The target was an IS5 family transposase from Streptomyces, or possibly one domain of it, with this sequence: MYAPASRSALAGASLLVLLPAFFRRWRENGLVREFHDRLRTRVRETLGRDAAPTAGVIDSQSVKADAVVGADSRGFDGGKLVNGRKRHVVVDTLGLLLGVMVTAADTGDRTAAHVLLGQVADVHHRLELVWADGGYTGSLVEHCLTTLALVLAIVKRSDDMRGFVVLPKRWIVERFFAHLMRTRRLVRDFERRTASAEAMVYWSMTLLMTRRLARPAPGRE

The site centred on target strands carrying L129, W131 and V151 through V155. Beside them lay a helix bearing V141, E142, L145 and T146, and loops supplying R49, E128 and L167.

The starting binder was a helical miniprotein of 90 residues: MLSAEMRRRLRAQLRAFEEAYGPDMTEELAEILEENFRMVEESEDFDELIARARRGVEETEEPDNRGFRANILQFFELNKRLAEHRERNA

The two are predicted to dock like this:
Amino acid sequence: MYAPASRSALAGASLLVLLPAFFRRWRENGLVREFHDRLRTRVRETLGRDAAPTAGVIDSQSVKADAVVGADSRGFDGGKLVNGRKRHVVVDTLGLLLGVMVTAADTGDRTAAHVLLGQVADVHHRLELVWADGGYTGSLVEHCLTTLALVLAIVKRSDDMRGFVVLPKRWIVERFFAHLMRTRRLVRDFERRTASAEAMVYWSMTLLMTRRLARPAPGRE
Amino acid sequence: MLSAEMRRRLRAQLRAFEEAYGPDMTEELAEILEENFRMVEESEDFDELIARARRGVEETEEPDNRGFRANILQFFELNKRLAEHRERNA
Repeated sequence: MYAPASRSALAGASLLVLLPAFFRRWRENGLVREFHDRLRTRVRETLGRDAAPTAGVIDSQSVKADAVVGADSRGFDGGKLVNGRKRHVVVDTLGLLLGVMVTAADTGDRTAAHVLLGQVADVHHRLELVWADGGYTGSLVEHCLTTLALVLAIVKRSDDMRGFVVLPKRWIVERFFAHLMRTRRLVRDFERRTASAEAMVYWSMTLLMTRRLARPAPGRE
Repeated sequence: MLSAEMRRRLRAQLRAFEEAYGPDMTEELAEILEENFRMVEESEDFDELIARARRGVEETEEPDNRGFRANILQFFELNKRLAEHRERNA
């Protein structure tokens, strides 16, 4: 039935570990992502935005990995002193997820961005602009411009003493990552496979969006 | 060269800039955006557009407003490079 270590992990797990086994199959079949993408469109329209995003923000988050995560997809992020994985994300201007890629934590942000931005651009044909911090500069900017027709605009962090370029809404991606860390299943990476870790990010955002859609619209009287 | 398509791209990017700021949009930032929308419509080519935007950056002392203008200037410069790339590959 279960082992003591499994019981301990389940006792501390997020809401998602309480779901039925057939819901787990939906997650593994990509239905969670499809449902997420439909909800994102609805949330955007409810807020008076076009269904298709035109701009986004790219960033990454390093997270500690649970013991279940194999060495093949685990690494050390020397800059953040984290042993585990990275979540590379593109979000829209509302902070809603457009794409996620989970890698070992020692994968470079620009390397992952080459793949992730290509994937996002393939799906989001109206996306023309993505803001990024200085960690994404270099040949990636030219690649996005000439290959994807995508402006990768580099913005300075607030701690840059020479920063005349300010992130238009510097909290967008910080709030996104803060939400993920409030999801118990996402405080670390608990997934054997990176694809499962990506699905858990989509599920966390799905729950956020359903709660947002359940609230009364502003100005209702 | 500011083709109709390039003007459309620039307007869409300025609109996205506006959307990203949302409730953080001040009257001063809104005026800067409106100025840059007019510059996109009025300028004959990218060189004129970029020169006007660069002067705006240079003449602005308030750090947040200056950074806002510099971010817009970056978009104009990158779109000029895209237009040049497309001409080389036409």

All structures were predicted and each effect was judged from the computed interface, with nothing measured in a laboratory. Every variant was built on and compared with the current lead, initially the starting design. Swap positions always refer to the binder.

Variant 1 combined A to L at position 16, R to K at position 66 and L to I at position 78. Binder A16 had grazed target residues around W131, R66 had no regular partner, and L78 had rested on target V141, L145 and V151. The predicted effect was strongly negative. No reliable pose emerged, so crowding at position 16 or a poorer fit at 78 could only be suspected.

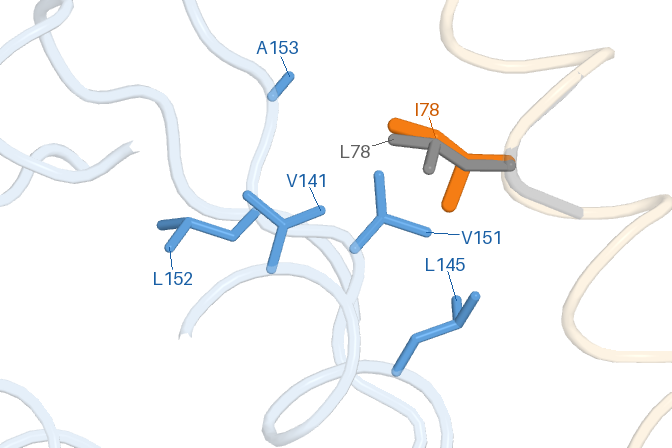
L to I at position 78, overlaid on the earlier design's pose, with the old side chain gray, the new one orange and target residues including V141, L145 and V151 blue. Throughout, dashed lines are the polar contacts of just the one model drawn; only those that persist from model to model count as bonds in the text.

Variant 2 swapped A to G at position 16, D to N at position 24 and H to N at position 85. Binder A16 had made only glancing contacts, D24 no lasting ones, and H85 had leaned on target T146. The predicted effect was negative. Binder N24 reached target W171, but N85 merely brushed the target and A20 left target T93. Glycine may also have loosened the first helix.

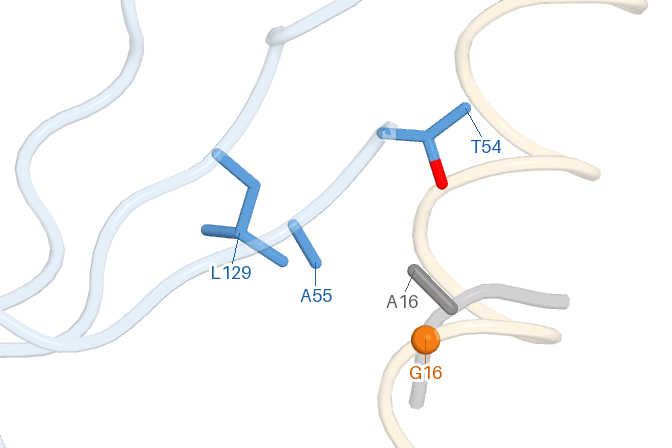
A to G at position 16, with target T54, A55 and L129.

Variant 3 changed A to K at position 70, where alanine had skimmed target F164. The predicted effect was neutral, and the swap was not kept. The lysine found no consistent partner, suggesting a peripheral position.

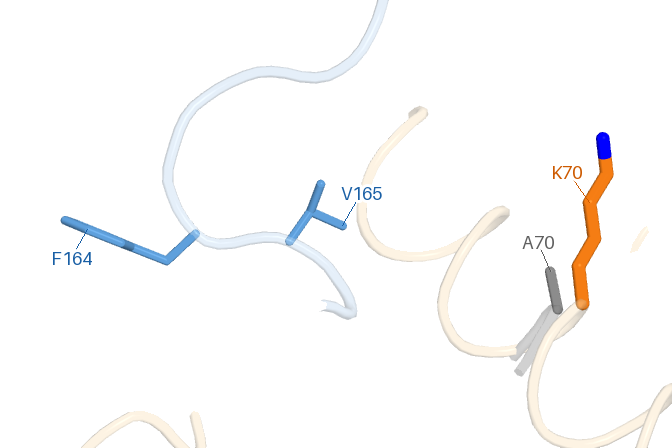
A to K at position 70, with target F164 and V165.

Variant 4 carried Q to R at position 13, G to F at position 56 and H to R at position 85. Binder Q13 and H85 had met target L129 and T146 respectively, while G56 lay outside the interface in the third helix. A large negative effect was predicted. The complex could not be modelled confidently, leaving the cause unresolved.

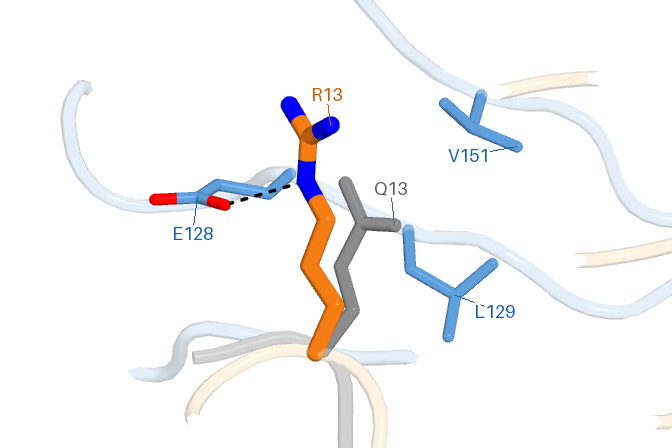
Q to R at position 13, with target E128, L129 and V151.

Variant 5 joined Q to H at position 13, F to Y at position 17 and L to I at position 78. The old residues had covered, in order, target L129, W131 and the V141, L145, V151 patch. The predicted effect was sharply negative. Binder H13 met target V151, Y17 stayed on target W131, I78 lost target V141 and Q74 lost target A153. Isoleucine branches closer to the backbone than leucine and may have fitted less well.

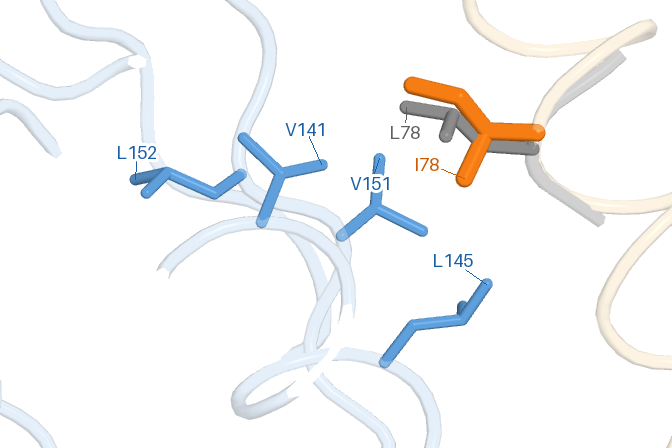
L to I at position 78, with target V141, L145 and V151.

Variant 6 introduced P to G at position 23, E to D at position 41 and N to Q at position 71. Of these, only binder N71 had engaged the target, through a hydrogen bond to its W131. With a neutral predicted effect, the current lead stood. Binder Q71 kept that bond and added one to the backbone of target I154, without evident benefit in this combination.

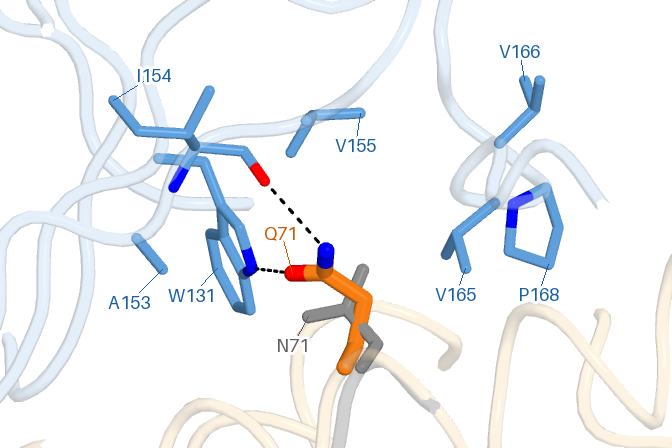
N to Q at position 71, with target W131, I154 and V155.

Variant 7 swapped F to Y at position 17, L to V at position 78 and H to Y at position 85. The originals had touched target W131, the hydrophobic patch around L145, and T146, respectively. The predicted effect was strongly negative. Both tyrosines kept their partners, and binder Y17 even hydrogen bonded to target W131. Valine, smaller and less suited to helices than leucine, may have underfilled the patch, though the tyrosines could not be cleared.

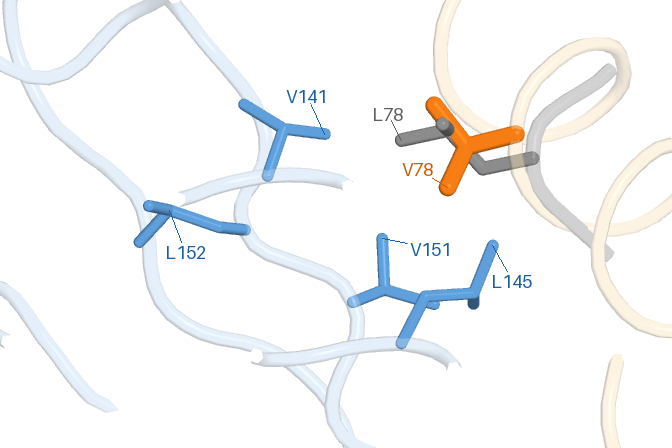
L to V at position 78, with target V141, L145 and V151.

Variant 8 combined F to I at position 17, Y to D at position 21 and N to D at position 71. Binder F17 and N71 had shared target W131, and Y21 had lain against target P168. The predicted effect was negative and large. No dependable pose resulted, plausibly because two aromatic rings were lost and two charges introduced beside a largely nonpolar surface.

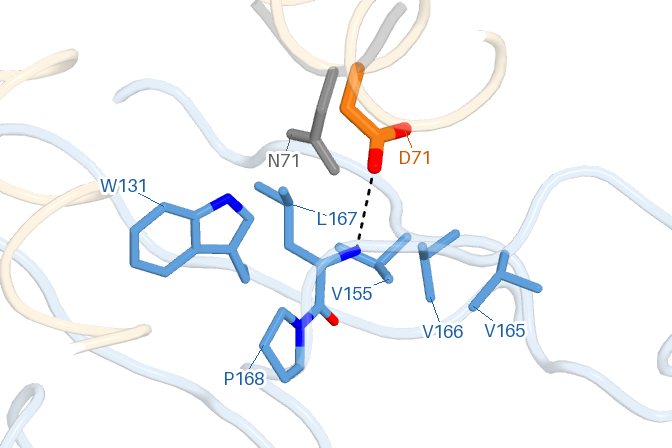
N to D at position 71, with target W131, V155 and P168.

Variant 9 changed only P to Q at position 23, a loop residue without a stable target contact. The predicted effect was positive, making this the current lead. The glutamine had no partner either, and binder A20 lost target T93, so the contacts did not explain the gain. Removing proline may have relaxed the loop, although glycine here had brought no gain in variant 6.

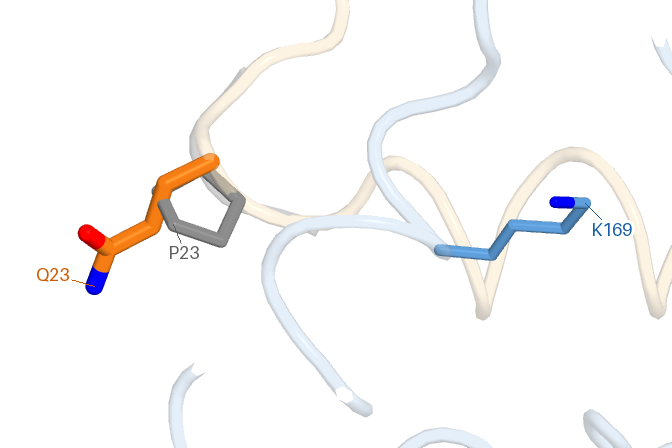
P to Q at position 23, with target K169.

Variant 10 carried R to T at position 8, Q to M at position 74 and R to L at position 81. The arginines had formed salt bridges with target E128 and E142 respectively, and the glutamine had hydrogen bonded to the backbone of target I154. A strongly negative effect was predicted. The binder could not be placed with confidence, perhaps because the replacements could not reproduce those polar links.

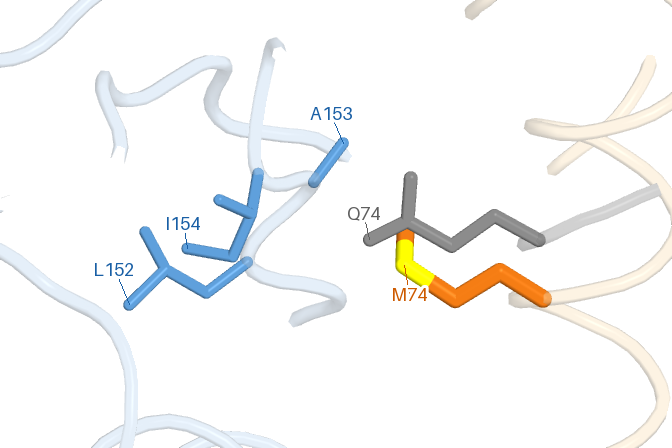
Q to M at position 74, with target L152, A153 and I154.

Variant 11 paired Q to R at position 13 with Q to F at position 74. The first glutamine had touched target L129, and the second target A153 and I154. The predicted effect was heavily negative. The pose was uncertain, but phenylalanine's side chain cannot make glutamine's hydrogen bond, and arginine at 13 had also featured in variant 4, so either swap could have mattered.

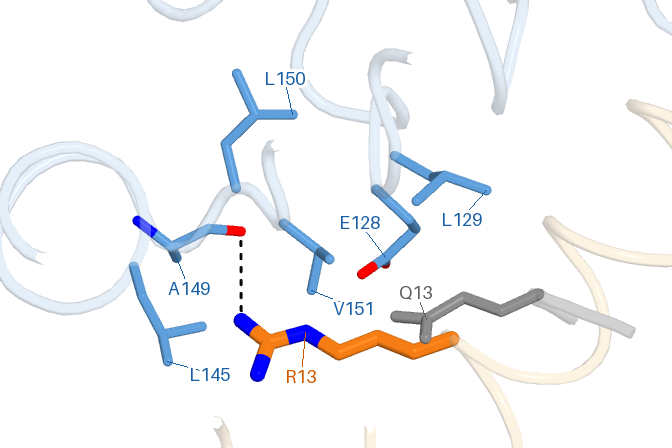
Q to R at position 13, with target E128, L129 and V151.

Variant 12 swapped R to M at position 81, where arginine had formed a salt bridge with target E142 and rested on target L145. The predicted effect was large and negative. Methionine kept the nonpolar contact but lost the bridge, and binder R9 also let go of target E128. This single swap suggested that the position needed charge as well as bulk.

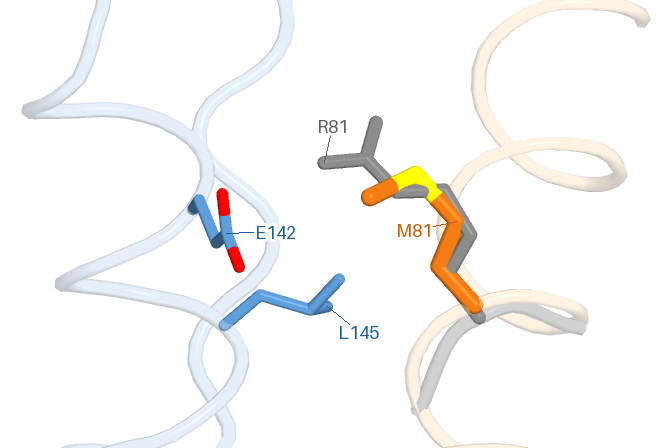
R to M at position 81, with target E142 and L145.

Variant 13 brought D to T at position 24, N to D at position 71 and L to F at position 82. Binder D24 had grazed target P168, N71 had lightly met target W131 and nearby residues, and L82 had sat on target L145. The predicted effect was strongly negative. Binder D71 formed a salt bridge with target K169 and F82 added target A149, while R9 slipped off target E128. A carboxylate near nonpolar residues may have cost more than its bridge returned.

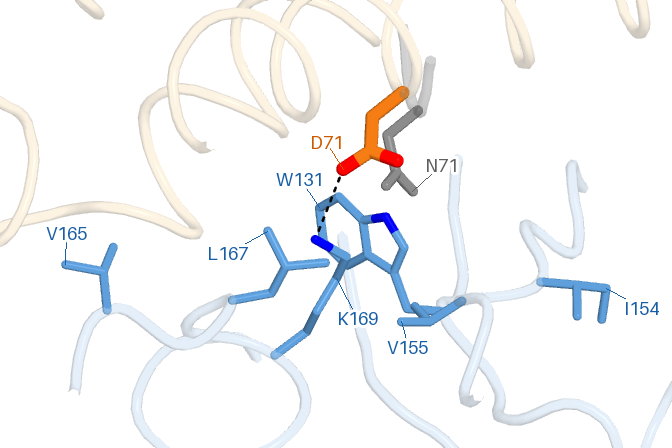
N to D at position 71, with target W131, V155 and K169.

Variant 14 combined L to I at position 2, A to T at position 12 and R to L at position 86. Binder L2 had no regular partner, while A12 and R86 had just reached target E128 and A149 respectively. A positive effect was predicted, and all three swaps entered the current lead. Binder T12 settled against target T54 and E128, and H85 hydrogen bonded to the backbone of target T146. These gains may have outweighed losing binder R9's salt bridge and L78's contact with target V141.

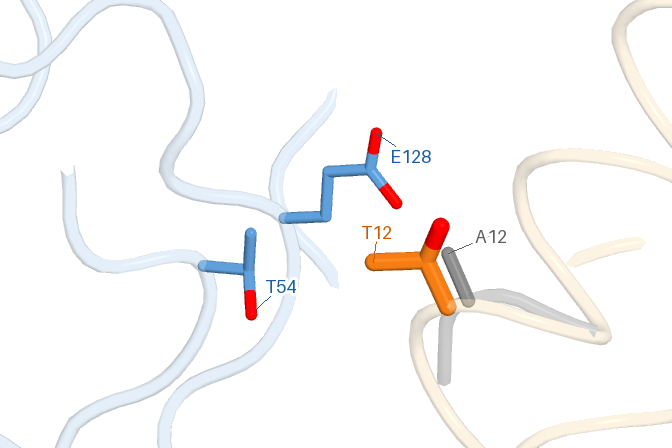
A to T at position 12, with target T54 and E128.

Variant 15 swapped T to N at position 12, D to V at position 24 and D to W at position 64. The threonine had touched target T54 and E128, whereas neither aspartate had a persistent contact. The predicted effect was neutral, and nothing was retained. Binder V24 and W64 reached target W171 and V166 respectively, possibly offsetting looser contact at position 12.

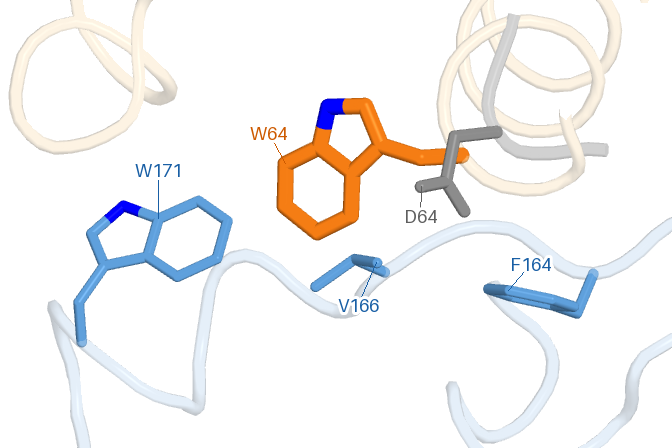
D to W at position 64, with target F164, V166 and W171.

Variant 16 carried G to A at position 67, Q to R at position 74 and L to I at position 78. Binder G67 had skimmed target F164, Q74 had engaged target A153 and I154, and L78 had covered target V151. Here the predicted effect was negative. Binder A67 had no steady partner and I78 kept its contact, but R74 lost the backbone hydrogen bond, a plausible contributor.

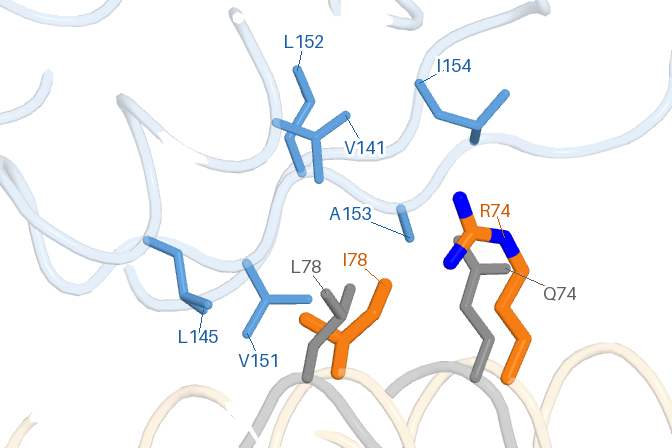
L to I at position 78 and Q to R at position 74, with target L145, V151, A153 and I154.

Variant 17 paired N to Q at position 71 with F to V at position 75. The asparagine had brushed target W131, V155 and V166, and the phenylalanine target V151. The predicted effect was positive, and both swaps joined the current lead. Binder Q71 hydrogen bonded to the backbone of target I154 and lay against target V155 and L167, V75 made only light contact, and Q13 gained a hydrogen bond to target E128. Since Q71 had brought no gain in variant 6, its longer reach may have helped only alongside valine or the other retained swaps.

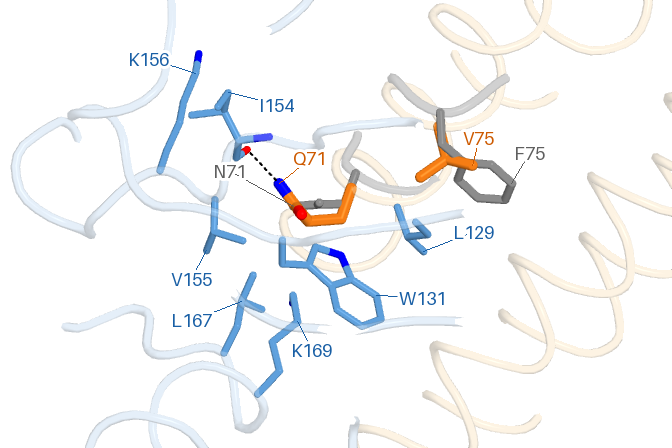
N to Q at position 71 and F to V at position 75, with target L129, I154, V155 and L167.

Variant 18 changed E to D at position 41 and E to R at position 61, neither previously in sustained contact with the target. The predicted effect was neutral, leaving the current lead unchanged. Both replacements stayed out of the interface, which probably explained the result.

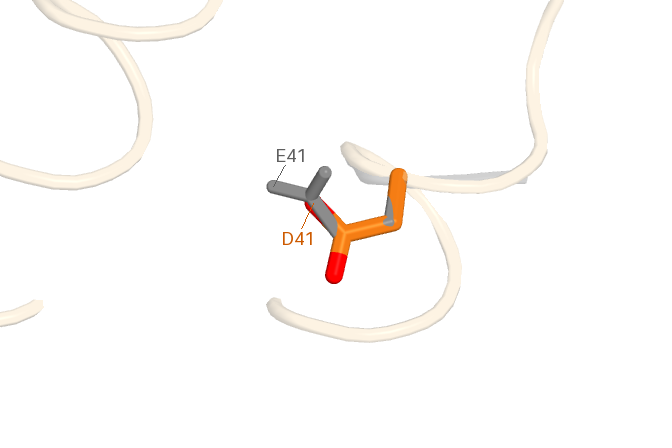
E to D at position 41, with no target residue close enough to draw.

The best design overall was variant 17, which retained the swaps of variants 9 and 14 and had a confidently predicted interface that ranked far above the start: MISAEMRRRLRTQLRAFEEAYGQDMTEELAEILEENFRMVEESEDFDELIARARRGVEETEEPDNRGFRAQILQVFELNKRLAEHLERNA

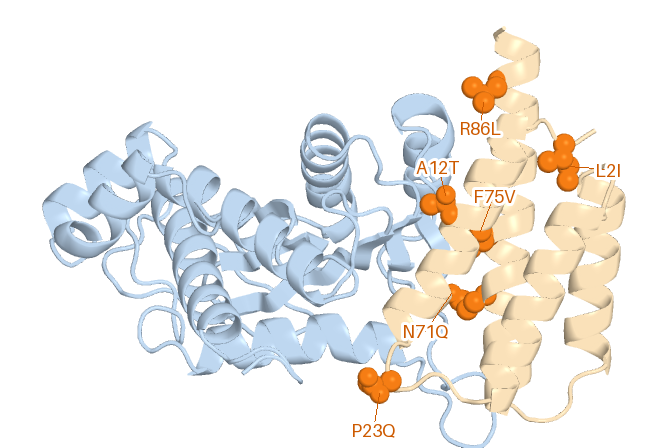
The final complex, with the target pale blue, the binder pale orange and side chains differing from the start as orange spheres.

The predictions favored a binder that met this target with its first and fourth helices. On the first, they favored aromatic residues at 17 and 21 against target W131 and P168, threonine at 12 and glutamine at 13 near target E128, and complementary charges, with binder R8 facing target E128 and binder E19 facing target R49. On the fourth, they favored glutamines at 71 and 74 bonding to the backbone of target I154, leucines at 78 and 82 around target L145, and histidine at 85 on target T146. Single swaps supported only arginine at 81, opposite target E142, and glutamine over proline at loop position 23, so the other preferences were less certain. The predictions disfavored removing the charge at 81 and, always within combined swaps, isoleucine or valine at 78, aspartate at 71, and the replacements tried at 13, 16, 17, 74 and 85.